# Mutating a minibinder against a C-type lectin domain

The starting design is a 71-residue helical minibinder that lays its first helix across a C-type lectin domain-containing protein from Scleropages formosus. All structures and binding changes here are computed, and none has been confirmed by measurement.

Target sequence: MTLMLFLFDSWNPCFKFLHLYLPADLCGPCPWGWQRLNSKCYYISKHGKLHWDDSKQYCSKHRAHLVIINSEEEKNFINKHITRDYWIGLYREARMSAWTWVDNTPLGENRFWQKGQPDNRYHYEECAISNAAGWKSKNCYSDSFWVCETEALIF

Starting design: PPRGIDEIENPDLLTDEQIEMFAHAVEDDDDAPAADLAIIRTYDPNDPESRERQKQYLLRRAQERRRRRQQ

Helix 1 rests on target loops bearing Y122, Y124, E125, N139 and Y141. Aspartates in the following binder loop meet the target's K49 and R84, while arginines in helix 3 and near the N-terminus reach acidic target residues. Each mutant is made from the working design, the best so far, and compared with it.

## H24->L, D31->N and R69->E

Q: Can the mutant with H24->L, D31->N and R69->E out-bind the working design in prediction?

A: No, it falls short, and has no reliable pose. In the working design, H24 of helix 1 lies against target Y122, Y124 and E125 and hydrogen-bonds to E125 and N139. Loop residue D31 pairs with target K49 and R84, and R69 of helix 3 with target D54. Leucine cannot make those side-chain hydrogen bonds, asparagine is uncharged, and glutamate could repel D54, so any of them may contribute.

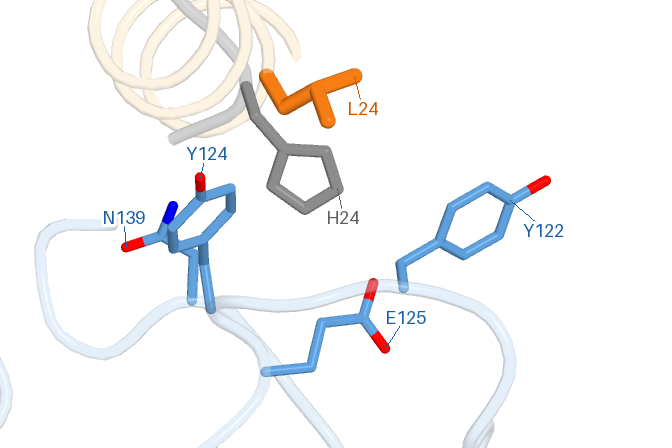
H24->L beside target Y122, Y124, E125 and N139, with the old side chain gray, the new one orange and the target's residues blue. Dashes in these pictures mark polar contacts in a single prediction; only those that persist from model to model count as bonds in the text.

## A25->P

Q: I'm curious: does A25->P leave the target bound more firmly?

A: No, less firmly in the model, with the binder's placement uncertain. A25 nestles against target N139 and Y141, and its backbone hydrogen-bonds to S142. Proline lacks an amide hydrogen and probably distorts helix 1 just where it meets the target.

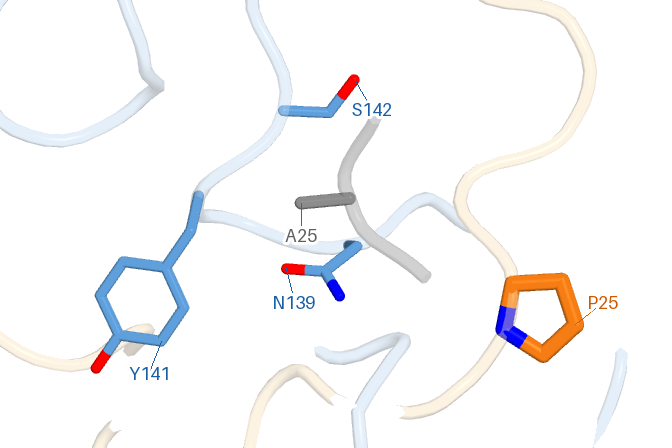
A25->P laid onto the earlier design's pose, near target N139, Y141 and S142.

## H24->Y

Q: Does predicted binding survive H24->Y intact?

A: No, it weakens, and no convincing complex emerges. Tyrosine keeps an aromatic ring but is longer than histidine, and its hydroxyl is probably misplaced for the hydrogen bonds to target E125 and N139.

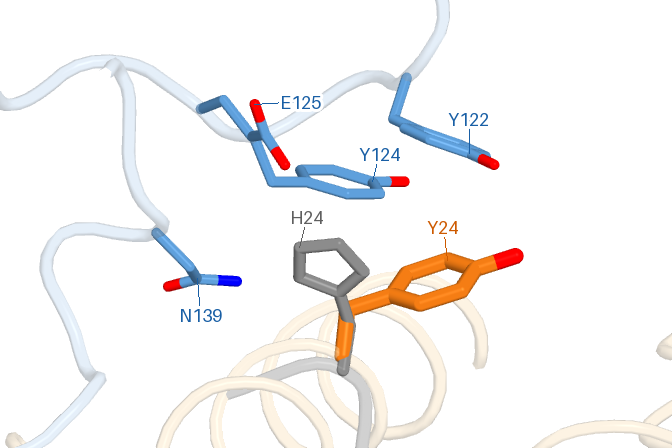
H24->Y with target Y122, Y124, E125 and N139.

## R69->K

Q: Could you say whether the binder is expected to attach better after R69->K?

A: No, about as before. Lysine keeps the salt bridge that arginine makes to target D54, suggesting that either positive side chain serves here. The working design keeps R69.

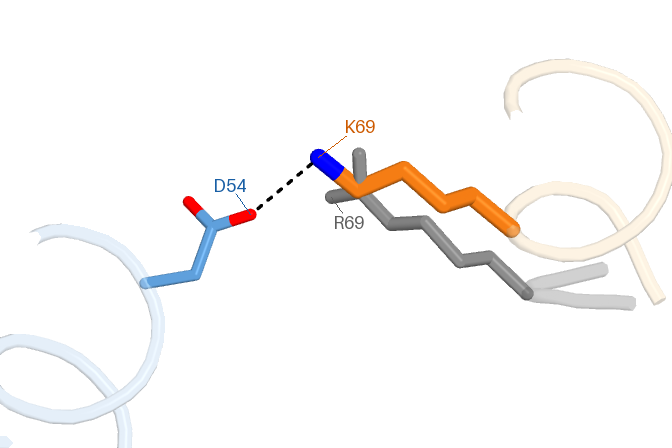
R69->K with target D54.

## H24->V and A25->L

Q: Would the binder bind better or worse after H24->V and A25->L?

A: Worse, the prediction says, and the pose is unresolved. Valine gives up histidine's hydrogen bonds and is less comfortable in a helix. Leucine may crowd target N139 and Y141, where alanine fits closely. Their effects cannot be separated.

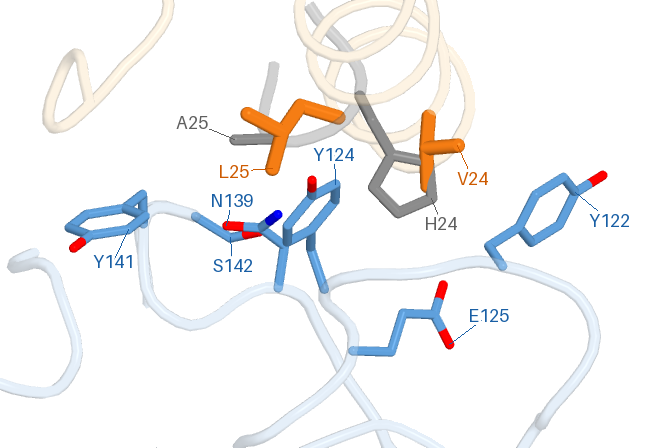
H24->V and A25->L with target Y122, Y124, E125, N139, Y141 and S142.

## H24->A

Q: Does H24->A undermine what the working design does well against the target?

A: Yes, it undermines predicted binding and leaves the docking in doubt. Alanine suits a helix but offers little to the target's tyrosines and no polar group for E125 or N139. Since both smaller and larger replacements fare worse, histidine's particular shape and polarity seem to matter.

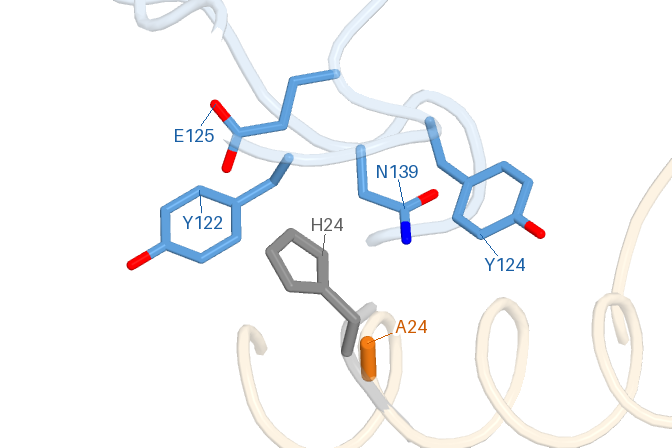
H24->A with target Y122, Y124, E125 and N139.

## R3->L and F22->V

Q: Can the mutant with R3->L and F22->V out-bind the working design?

A: No, it is predicted to fall short, without a dependable pose. R3, in the N-terminal loop, forms a salt bridge with target D53, and F22 of helix 1 leans on target Y141. The mutations remove a charge and an aromatic ring, and either loss could be responsible.

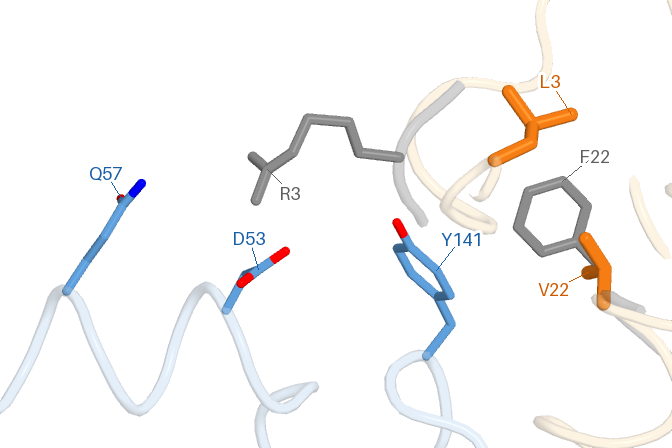
R3->L and F22->V with target D53, Q57 and Y141.

## P33->S and R65->Y

Q: Do P33->S and R65->Y leave the target held more firmly?

A: Yes, more firmly in the model, and this becomes the working design. Position 65 in helix 3 trades a salt bridge with target D143 for packing against L50 and H51, with hydrogen bonds to D54 and the H51 backbone. Tyrosine's ring and hydroxyl suit that mixed surface. Binder R3 also gains a backbone hydrogen bond to target Y141, and binder D30 meets target D85. Neither residue at 33 steadily touches the target, but serine could relax that loop, so the credit cannot be assigned.

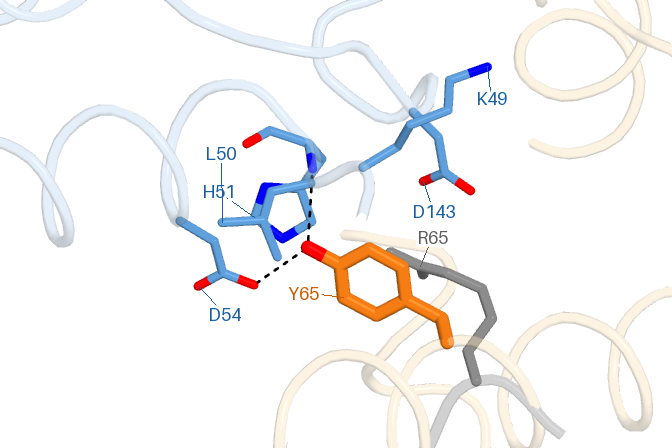
R65->Y with target K49, L50, H51, D54 and D143.

## R3->Y and M21->L

Q: Does binding come through R3->Y and M21->L intact?

A: No, it is predicted to weaken greatly, and no trustworthy pose remains. M21 of helix 1 touches target Y124 and Y141, with a backbone hydrogen bond to N139. Branched leucine may fit there less well than flexible methionine. Tyrosine at 3 could also disturb that position's backbone hydrogen bond to target Y141.

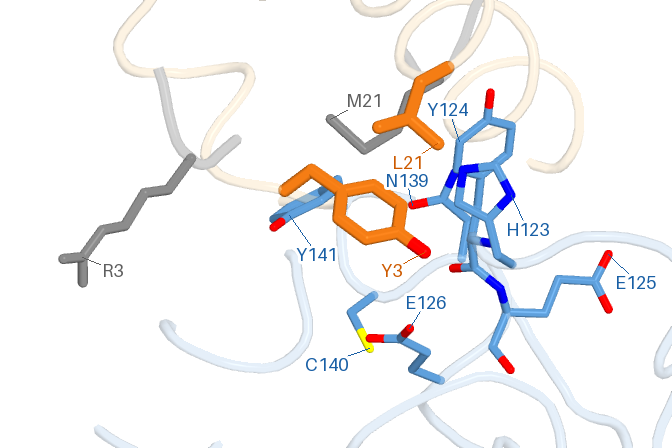
R3->Y and M21->L laid onto the earlier design's pose, with target residues including Y124, N139 and Y141.

## E20->I

Q: Does the binder attach better than before after E20->I?

A: No, computed binding is about the same, and E20 stays. This helix 1 glutamate both touches and hydrogen-bonds to target Y124. Isoleucine keeps only the packing, and binder H24 loses touch with target Y122. The hydrogen bond appears dispensable when a side chain still covers the ring.

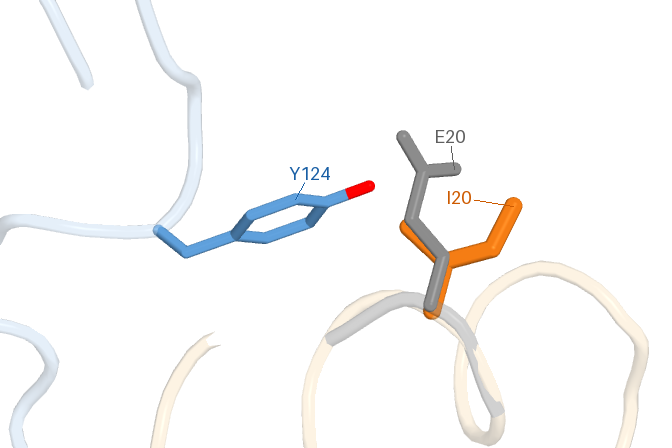
E20->I with target Y124.

## E20->M and M21->R

Q: Is binding expected to be better or worse after E20->M and M21->R?

A: Far worse, with no clear placement on the target. Methionine at 20 cannot keep the hydrogen bond to target Y124, but isoleucine does without it too. Suspicion therefore leans toward arginine, which puts a charge where M21 meets target Y124 and Y141, although that mutation is not tested alone.

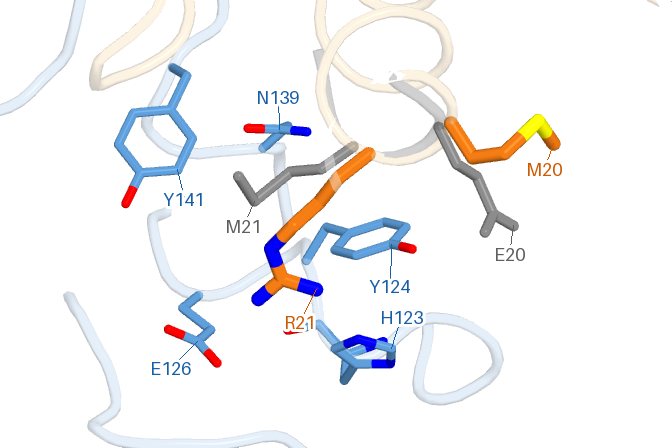
M21->R and E20->M laid onto the earlier design's pose, with target residues including Y124, N139 and Y141.

## E17->V, F22->Y and D28->N

Q: Do E17->V, F22->Y and D28->N undermine the working design's hold?

A: Yes, severely in the prediction, and the pose becomes unreliable. All lie in helix 1. E17 only grazes target Y124, while F22 rests on Y141, where an added hydroxyl might not fit. D28 sits near the target's like-charged E125, touches K138, hydrogen-bonds to the N139 backbone and forms a salt bridge with K136 that asparagine cannot keep. No single culprit can be identified.

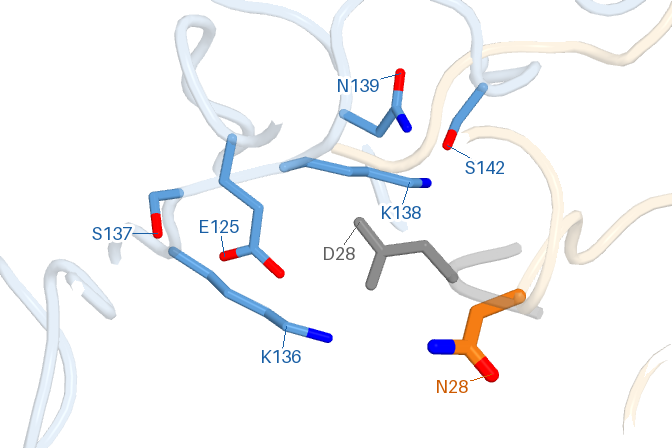
D28->N laid onto the earlier design's pose, with target residues including E125, K136, K138 and N139.

## T42->S

Q: Can the T42->S mutant out-bind the working design?

A: Yes, in prediction it can, and S42 is carried forward. Neither threonine nor serine at this helix 2 position makes lasting contact with the target, so the contacts do not explain the gain.

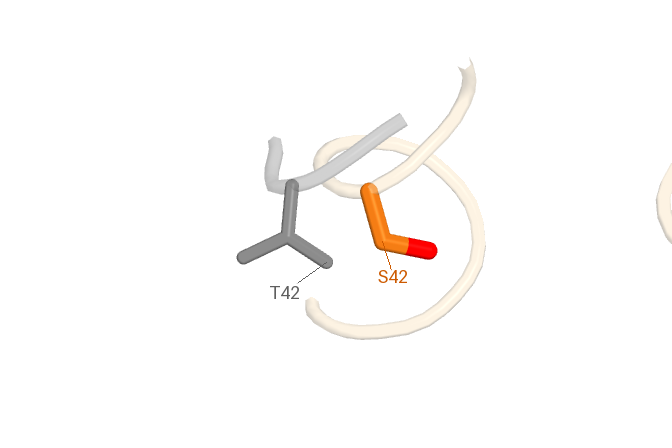
T42->S, with no target residue close enough to draw.

## D28->Q, A32->T and R67->A

Q: I'm curious whether D28->Q, A32->T and R67->A leave the target bound more firmly.

A: Yes, more firmly as modelled, and all are kept. Glutamine at 28 replaces a like-charge encounter with target E125 by a hydrogen bond, while still touching K138 and bonding to the N139 backbone. Binder D6 gains contact with target H51, and binder D30 leaves target D85. Positions 32 (loop) and 67 (helix 3) have no steady target contact. Relieved repulsion is a plausible cause, though Q28 is not isolated.

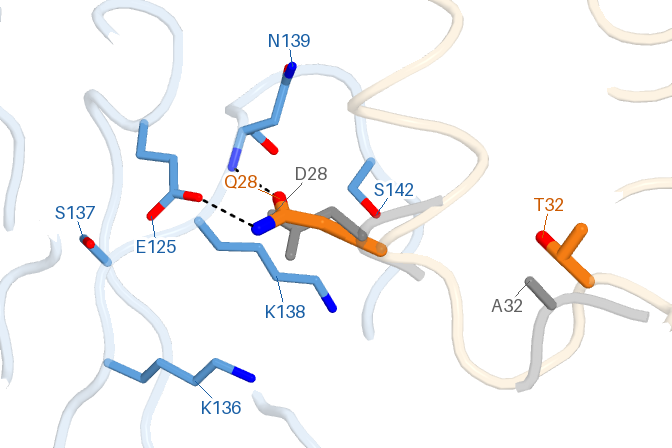
D28->Q and A32->T with target residues including E125, K138 and N139.

## V26->L, R51->K and Y65->R

Q: Does predicted binding survive V26->L, R51->K and Y65->R intact?

A: Yes, and it improves, making this the working design. Back at 65, arginine gives up tyrosine's contacts with target L50, H51 and D54, restores the D143 salt bridge and hydrogen-bonds to the Y141 backbone. Binder R3 returns from target Y141 to D53, binder D29 bonds to target S142 and the D143 backbone, and binder D6 leaves target H51.

Binder positions 26 (helix 1) and 51 (helix 3) make no steady target contact, though leucine may stabilize its helix. Both directions of the swap at 65 accompany gains alongside other mutations, so neither residue is shown to be superior.

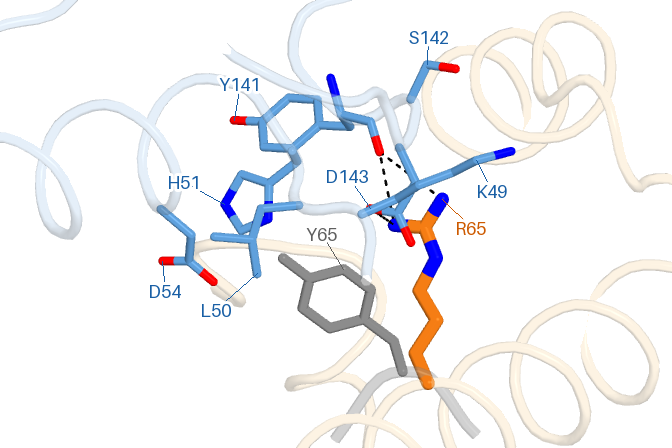
Y65->R with target residues including L50, H51, D54, Y141 and D143.

## D30->H

Q: Could you say whether the binder attaches better after D30->H?

A: No, it is predicted to attach far less well, so D30 stays. This loop aspartate forms salt bridges with target K49 and R84, whereas histidine merely rests against R84. That basic patch appears to need a negative partner.

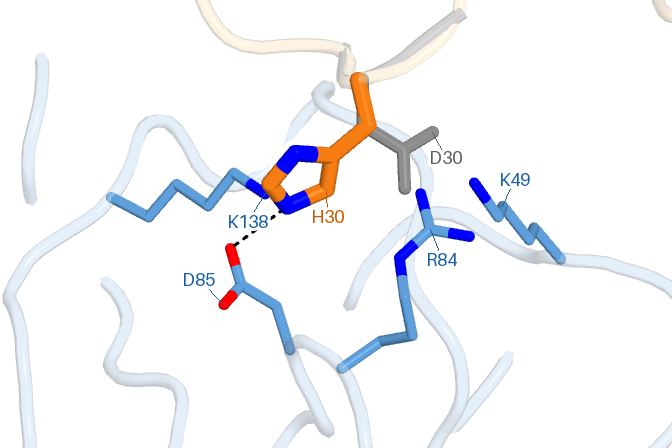
D30->H with target K49, R84, D85 and K138.

## The final design and what the target favors

The best design overall carries V26->L, D28->Q, A32->T, P33->S, T42->S, R51->K and R67->A. It has a confidently modelled interface and is predicted to bind far better than the start.

Final design: PPRGIDEIENPDLLTDEQIEMFAHALEQDDDTSAADLAIIRSYDPNDPESKERQKQYLLRRAQERRARRQQ

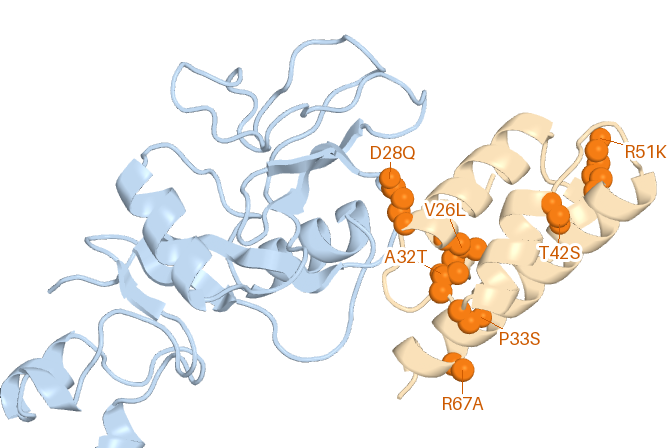
The final complex, with the target pale blue, the binder pale orange and side chains that differ from the start as orange spheres.

The predictions favor an interface built on helix 1 and the loop after it. Single mutations support histidine at 24 against target Y122, Y124, E125 and N139, alanine over proline at 25, and an acid at 30 for target K49 and R84. Combined mutations suggest, less certainly, keeping M21 and F22 against the target's tyrosines and placing neutral, polar Q28 beside target E125.

Other positions allow more choice. Glutamate or isoleucine at 20 can cover target Y124, arginine or tyrosine can serve at 65, and arginine or lysine at 69. In the final model, R65 and R69 both pair with target D143, and R3 with target D53. The predictions argue against replacing H24, putting proline in the contact helix or removing the charge at 30 and, more tentatively, against bulk at 25 or a charge at 21.